# Mutations in a minibinder against MraZ

The target is the transcriptional regulator MraZ from Alphaproteobacteria.

Target sequence: MFLSTSHNKIDKKGRVSVPATYRNQLEIEGGSLILFQSLQFKCLEGTTVKRMKQYIDAIDDLDAMSNEASILRMMMADSFELKYDSEGRVVVPDKLLSFAKIKNTAVFMGIGRSFLIWSDVEYKNQYDKTQKILSKSGPPKLILKAKRSQVDD

Starting binder: SDREFAIMFLQNDILELIEQIKESDDKGEKNFLRQRLKFAAMDLSDVAEKDLDDVEKKVEEELNQ

Predicted starting complex, target first:
């Protein structure tokens, strides 16, 4: 799975290192990275071919004439399959950088079967939002923690 | 930890999706949001190291409140 957060420099050509642990997971799943615009956040989503096929299958379950199916087809049409070089870098297309407002720093955030890539500003906004909800509301209604994350005396 | 933050992020995402489903009057929009909810539950199951059936049951409980 994709886990951990990494703040990586991105150059003016859109070249950025993919975290080594993410590359290990991608190699297990065939070595290709698929990158596209997030439908829910102002960020990019990166995933495997396997996960992308699951998204395609979900489109087939929708009404083909619905607005939602059209939105998902446009997301698929604007997706990019990237291969990292021998140094573990990819070139992120300008269309995706512009959408996510990524300039000098790309923040890779692992979320299980996929990962997100944020600008530093948008990552900070999301981080502050998540922390504010926790401090205001207490434990969330869905309290699903890893067994080894419990605090001992 | 990065795992604990990912769990909190995913739980918040799931709760927001649930609220959007409850607020929607459109069947197509509800179907779309339910697909997103299914994928978020899969991610949470892996990151939290919980059985997917248990996560999905908890999600359905929140939907039905």
């Amino acid at each position: 799975m994709f886990l951990s957060t990494s703040h990586n420099k991105i150059d003016k050509k859109g070249r950025v290192s993919v975290p080594a642990t993410y590359r290990n997971q991608l190699e297990i799943e065939g070595g290709s990275l698929i990158l596209f615009q997030s439908l829910q956040f102002k960020c990019l989503e990166g995933t495997t071919v396997k996960r992308m096929k699951q998204y395609i299958d979900a489109i087939d379950d929708l009404d083909a004439m619905s607005n939602e199916a059209s939105i998902l087809r446009m997301m698929m049409a604007d997706s990019f399959e990237l291969k990292y070089d021998s140094e573990g870098r990819v070139v992120v297309p300008d269309k995706l950088l512009s959408f996510a407002k990524i300039k000098n720093t790309a923040v890779f955030m692992g979320i299980g079967r996929s990962f997100l890539i944020w600008s530093d500003v948008e990552y900070k906004n999301q981080y502050d939002k998540t922390q504010k909800i926790l401090s205001k509301s207490g434990p969330p209604k869905l309290i699903l923690k890893a067994k080894r994350s419990q605090v001992d005396d | 930890s990065d795992r604990e933050f990912a769990i909190m992020f995913l739980q918040n995402d799931i709760l927001e999706l649930i609220e959007q489903i409850k607020e929607s009057d459109d069947k197509g929009e509800k179907n779309f949001l339910r697909q997103r909810l299914k994928f978020a539950a899969m991610d949470l199951s892996d990151v939290a190291e919980k059985d997917l059936d248990d996560v999905e049951k908890k999600v359905e409980e929140e939907l039905n409140q």

All structures and binding outcomes here are computed predictions, and none comes from an experiment.

1. Alanine in place of Gln11 and glutamine in place of Lys58, and their predicted consequence for complex formation: a large loss against the parent, the best design so far. In the parent, Gln11 (helix 1) and Lys58 (helix 3) both rest on target Leu142, and Gln11 hydrogen-bonds to the backbone of target Leu144. The candidate cannot be placed reliably on the target. A weakened hold on this loop may be why, but neither mutation is tested alone.

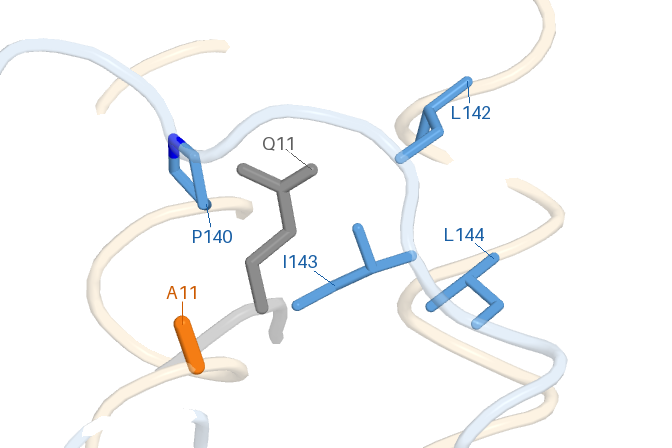
Alanine in place of binder Gln11 near target Leu142 and Leu144, with the old side chain gray, the new one orange and target residues blue. Dashes in these pictures mark polar contacts in a single prediction; the discussion ignores those that don't recur across predictions.

2. Arginine in place of Asp43 and valine in place of Asp46: a worse predicted binder. These helix 2 aspartates form salt bridges with target Arg51 and Arg113, respectively. The new arginine reaches target Gln40, Glu45 and Ile111 instead, giving up a hydrogen bond to the Arg113 backbone, while the valine lies against target Gly112 and Arg113. Binder Phe9 and Phe39 lose contacts, so the new pair may unsettle the surrounding packing.

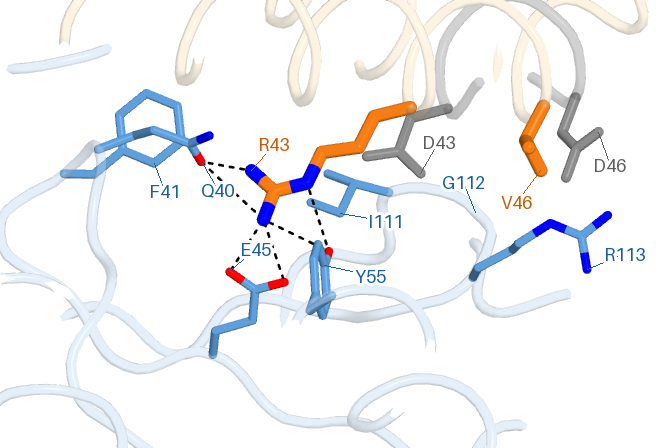
Arginine and valine in place of binder Asp43 and Asp46, near target Gln40, Glu45 and Arg113.

3. As long as methionine stands in place of Phe5, the binder is expected to underperform the parent. The helix 1 ring lies against target Met109, Tyr127 and Thr130, whereas methionine keeps only Tyr127, and some helix 2 contacts also disappear. A flexible chain probably covers this patch less well than a flat ring.

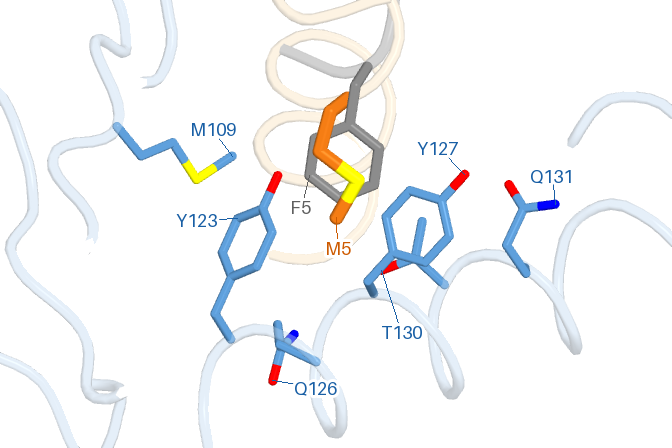
Methionine in place of binder Phe5, near target Met109, Tyr127 and Thr130.

4. Lysine in place of Met8, and its computed effect on complex formation: essentially none, so the parent stays. Both side chains reach from helix 1 to target Leu134. The hydrocarbon stem of lysine can plausibly do the same job as methionine.

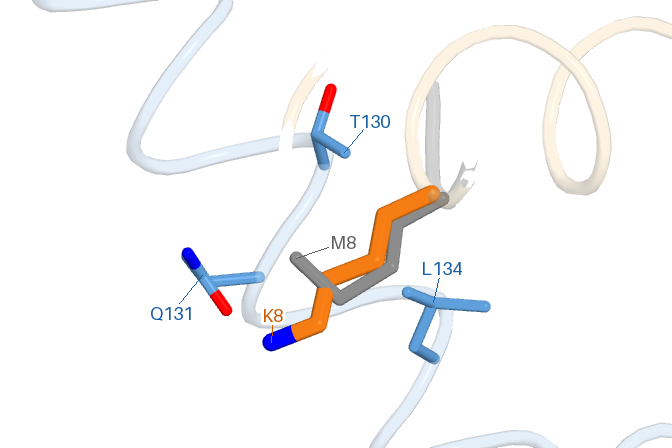
Lysine in place of binder Met8, near target Thr130, Gln131 and Leu134.

5. Isoleucine in place of Leu10 and asparagine in place of Glu49: weaker predicted binding. Position 10 in helix 1 touches target Ile111 either way, and loop position 49 has no lasting contact in either form. Binder Phe9, however, loses target Ile111, and binder Glu29 comes near the like-charged target Glu68. Isoleucine branches closer to the backbone and may disturb its neighbour, although the two mutations cannot be separated.

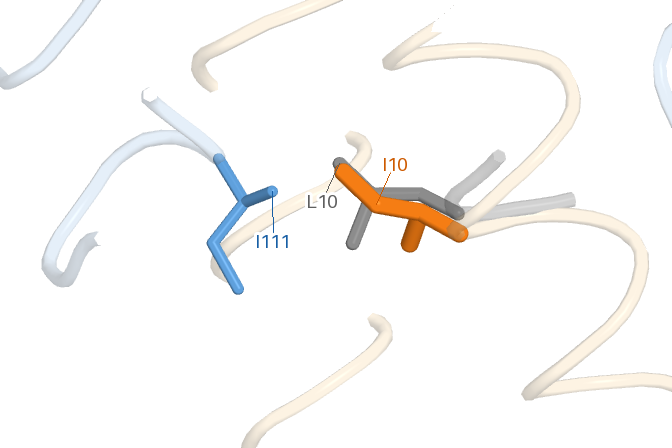
Isoleucine in place of binder Leu10, beside target Ile111.

6. With glutamine in place of Phe9, the binder is predicted to fall far behind the parent. This helix 1 ring occupies a largely hydrophobic pocket of target Phe41, Met109, Ile111, Leu116, Trp118 and Gln126. With a polar amide there, no dependable binding arrangement emerges, which suggests that the ring is a main anchor.

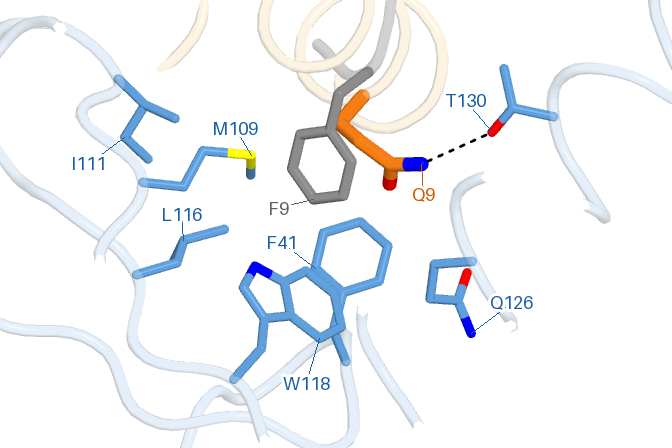
Glutamine in place of binder Phe9, with target Phe41, Met109, Ile111, Leu116 and Trp118.

7. Glutamate in place of Leu44, and its modelled consequence for the complex: a large loss. The helix 2 leucine meets target Leu144, but glutamate finds no stable partner. The binder shifts, and its Asp2 and Arg3 lose contacts with the target's N-terminus. A charge is probably costly where two nonpolar side chains otherwise meet.

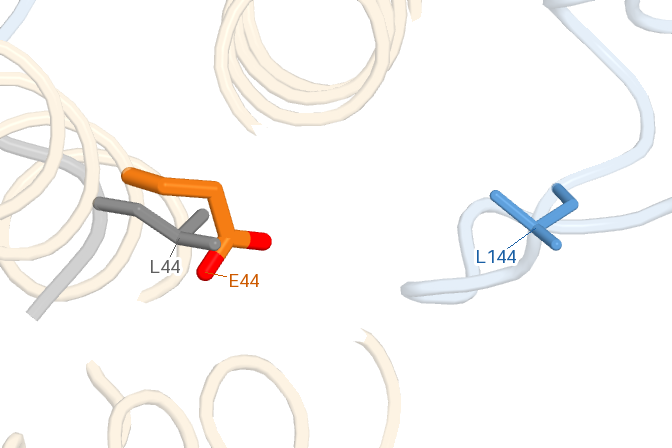
Glutamate in place of binder Leu44, near target Leu144.

8. Glutamate in place of Ile7 and histidine in place of Phe32: a poorer binder by prediction. Ile7 in helix 1 only grazes target Leu144, and glutamate makes no persistent contact. In helix 2, histidine keeps the phenylalanine's contacts with target Glu68 and Leu72 but loses Leu39. Both mutations reduce hydrophobic surface, which may outweigh the contacts gained elsewhere with target Pro140 and Ile143.

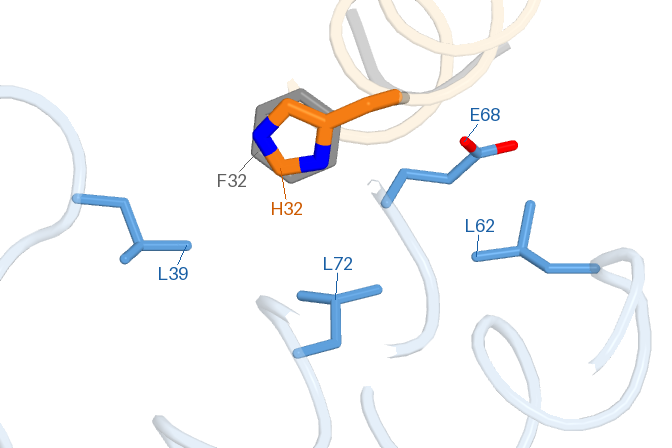
Histidine in place of binder Phe32, near target Leu39, Glu68 and Leu72.

9. As long as proline is in place of Ala48, the binder is expected to trail the parent by a wide margin. The alanine, at the end of helix 2, hardly reaches target Leu144, yet the candidate has no trustworthy docked position. So small a contact explains little. More likely proline, with its constrained backbone and missing amide hydrogen, distorts the helix end.

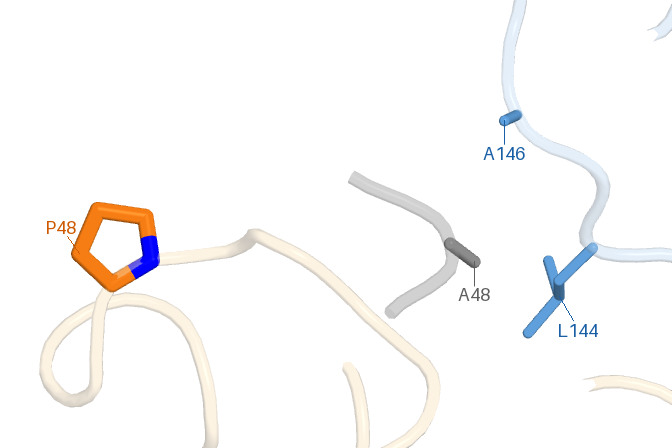
Proline in place of binder Ala48, overlaid on the parent's pose near target Leu144 and Ala146.

10. Aspartate in place of Glu4 and leucine in place of Phe5, and their predicted effect on binding: a loss. Position 4 has no regular partner before or after. Leucine keeps target Met109 and Tyr127 but trades Thr130 for Tyr123, and binder Asp13 loses its hydrogen bond to target Gln40. Together with candidate 3, this suggests that position 5 prefers an aromatic ring, though aspartate could also weaken helix 1.

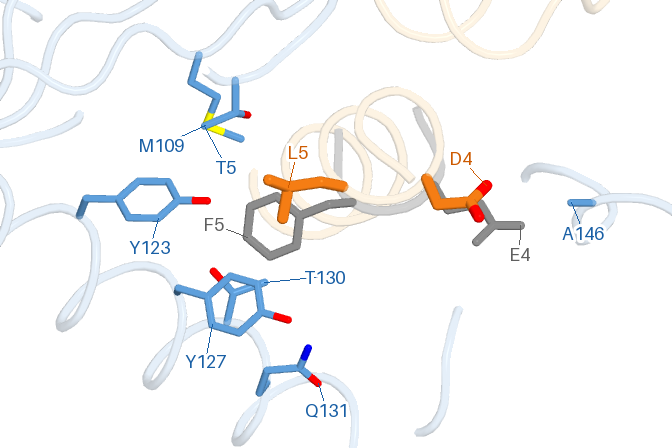
Aspartate and leucine in place of binder Glu4 and Phe5, near target Met109, Tyr123, Tyr127 and Thr130.

11. Phenylalanine in place of Arg36: a better predicted binder, and the new parent. The helix 2 arginine only brushes target Gln40, while the ring settles against both Leu39 and Gln40, apparently covering an underused surface. Elsewhere, binder Ile7 and Leu44 gain target Ile143 and binder Gln11 gains target Pro140, although Leu44 leaves target Leu144. All later candidates carry Phe36.

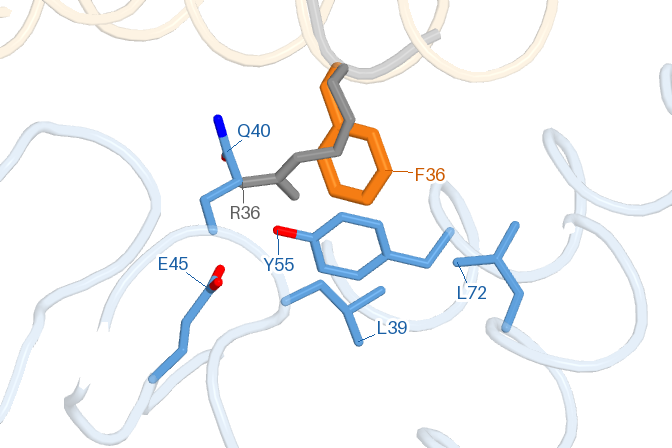
Phenylalanine in place of binder Arg36, near target Leu39 and Gln40.

12. With leucine in place of Phe9, the candidate is expected to bind far less well than the parent. Leucine still touches target Phe41 and Met109 but no longer reaches Ile111, Leu116 or Trp118. Since glutamine also fares badly here, the pocket seems to need the size and shape of the ring as well as its nonpolar character.

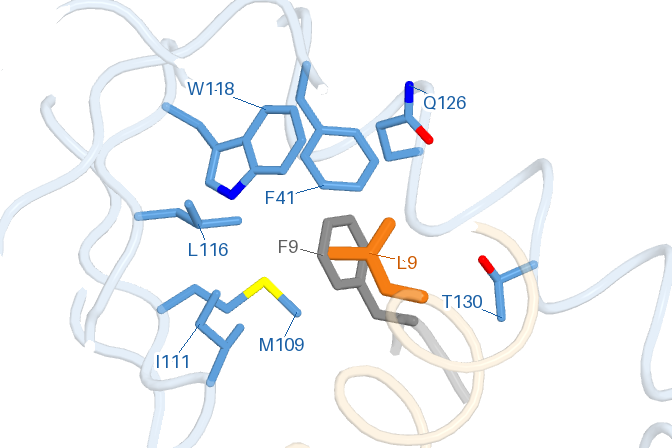
Leucine in place of binder Phe9, with target Phe41, Met109, Ile111, Leu116 and Trp118.

13. Glycine in place of Phe39, and its computed consequence for complex formation: a loss. From helix 2, the ring spreads over Arg51, Gln54, Tyr55 and Ala58 on a target helix. Glycine makes only glancing contact with target Arg51 and Arg113, and binder Asp46 loses its salt bridge. Both the missing ring and a more flexible helix could contribute.

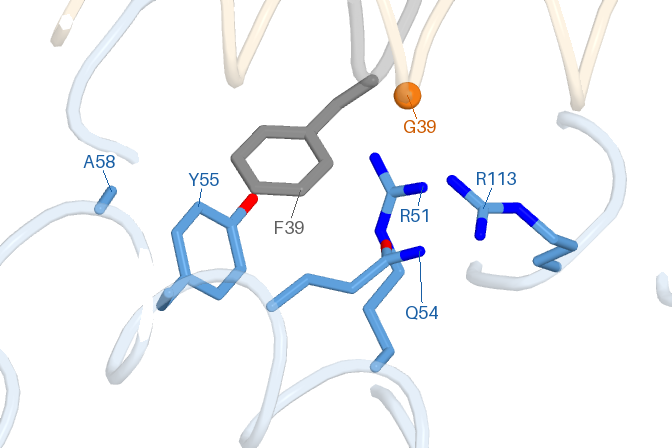
Glycine in place of binder Phe39, near target Arg51, Gln54, Tyr55 and Ala58.

14. Tryptophan in place of Gln11 and methionine in place of Asn31: no real change in predicted binding, and neither is kept. Gln11 hydrogen-bonds to the backbone of target Lys141 and Leu142, whereas tryptophan simply leans on target Pro140 and Ile143. In helix 2, methionine gives up the asparagine's hydrogen bond to the backbone of target Asp61 and most of its contact with Leu62. Packing by the large ring may offset these losses, which the alanine of candidate 1 would be too small to do.

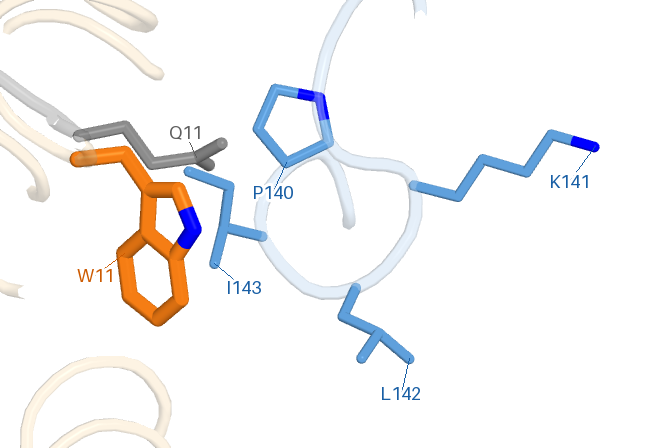
Tryptophan in place of binder Gln11, beside target Pro140, Lys141, Leu142 and Ile143.

15. As long as it has serine in place of Asp2 and leucine in place of Arg3, the binder is predicted to do far worse than the parent. At the start of helix 1, Asp2 touches target Ser4 and Thr5 and hydrogen-bonds to the Thr5 backbone, while serine retains only Ser4. Binder Arg3 lies along target Leu3, which the new leucine scarcely meets. Binder Phe9 also loses target Ile111, so the pair may loosen more than the helix tip.

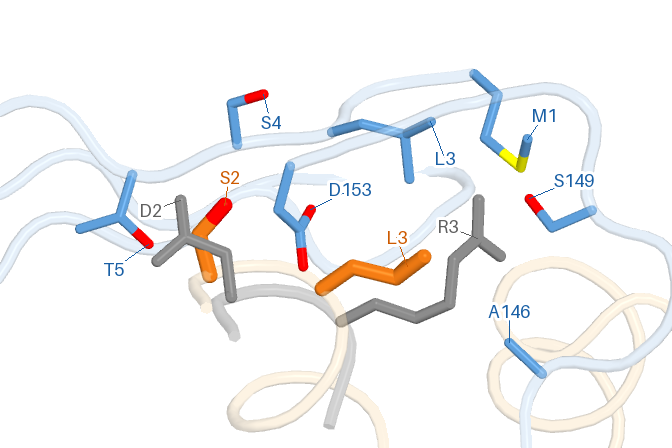
Serine and leucine in place of binder Asp2 and Arg3, near target Leu3, Ser4 and Thr5.

16. Asparagine in place of Asp43 and alanine in place of Asp46, and their predicted consequence for complex formation: a gain, making this the parent. The salt bridges to target Arg51 and Arg113 both go. Asparagine, however, keeps the hydrogen bond to the Arg113 backbone and adds contact with target Ile111, while alanine fits against target Gly112. Comparison with candidate 2 suggests that compact, neutral side chains preserving that bond suit this loop, though neither mutation can be credited alone.

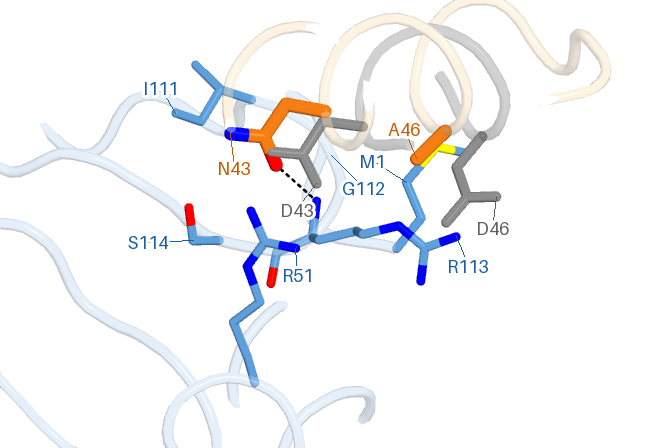
Asparagine and alanine in place of binder Asp43 and Asp46, near target Arg51, Ile111, Gly112 and Arg113.

17. Glutamate in place of Leu15: about the same predicted binding, so the parent keeps leucine. The helix 1 leucine rests against target Lys141, and glutamate touches target Ile143 instead. No salt bridge to the lysine appears, and one modest contact seems to substitute for another.

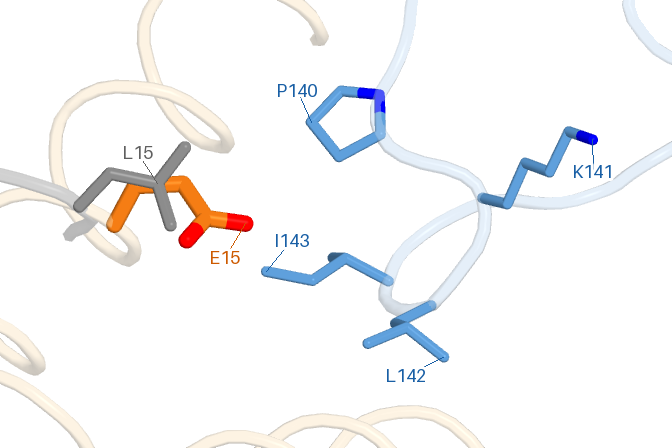
Glutamate in place of binder Leu15, near target Lys141 and Ile143.

The best design overall is candidate 16, with phenylalanine in place of Arg36, asparagine in place of Asp43 and alanine in place of Asp46. It is predicted to bind far better than the starting design, and its interface is modelled with confidence.

Final binder: SDREFAIMFLQNDILELIEQIKESDDKGEKNFLRQFLKFAAMNLSAVAEKDLDDVEKKVEEELNQ

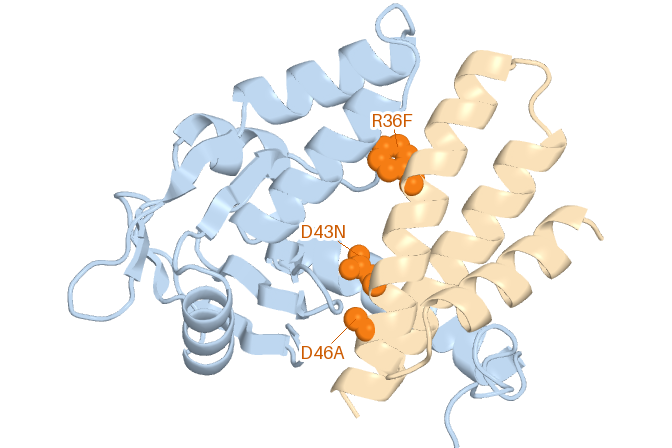
The whole final complex, with the target pale blue, the binder pale orange and the side chains that differ from the start as orange spheres.

Against MraZ, the predictions favor aromatic anchors on two binder helices. In helix 1, Phe9 fills the pocket of target Phe41, Met109, Ile111, Leu116 and Trp118, and Phe5 covers target Met109, Tyr127 and Thr130. In helix 2, Phe36 lies on target Leu39 and Gln40, and Phe39 on target Tyr55 and Ala58. Binder position 44 does better with nonpolar leucine facing the target loop around Leu142 and Ile143.

On the evidence of paired mutations, the predictions also favor compact, neutral Asn43 and Ala46 beside target Ile111 to Arg113, the original Asp2 and Arg3 at the target's N-terminus, and a position 11 side chain long enough to reach the target loop around Leu142. Binder positions 8 and 15 tolerate the charged residues tried. The changes they disfavor are replacing the anchor rings with smaller or polar groups, an acidic residue at 44, proline at 48, and arginine with valine at 43 and 46.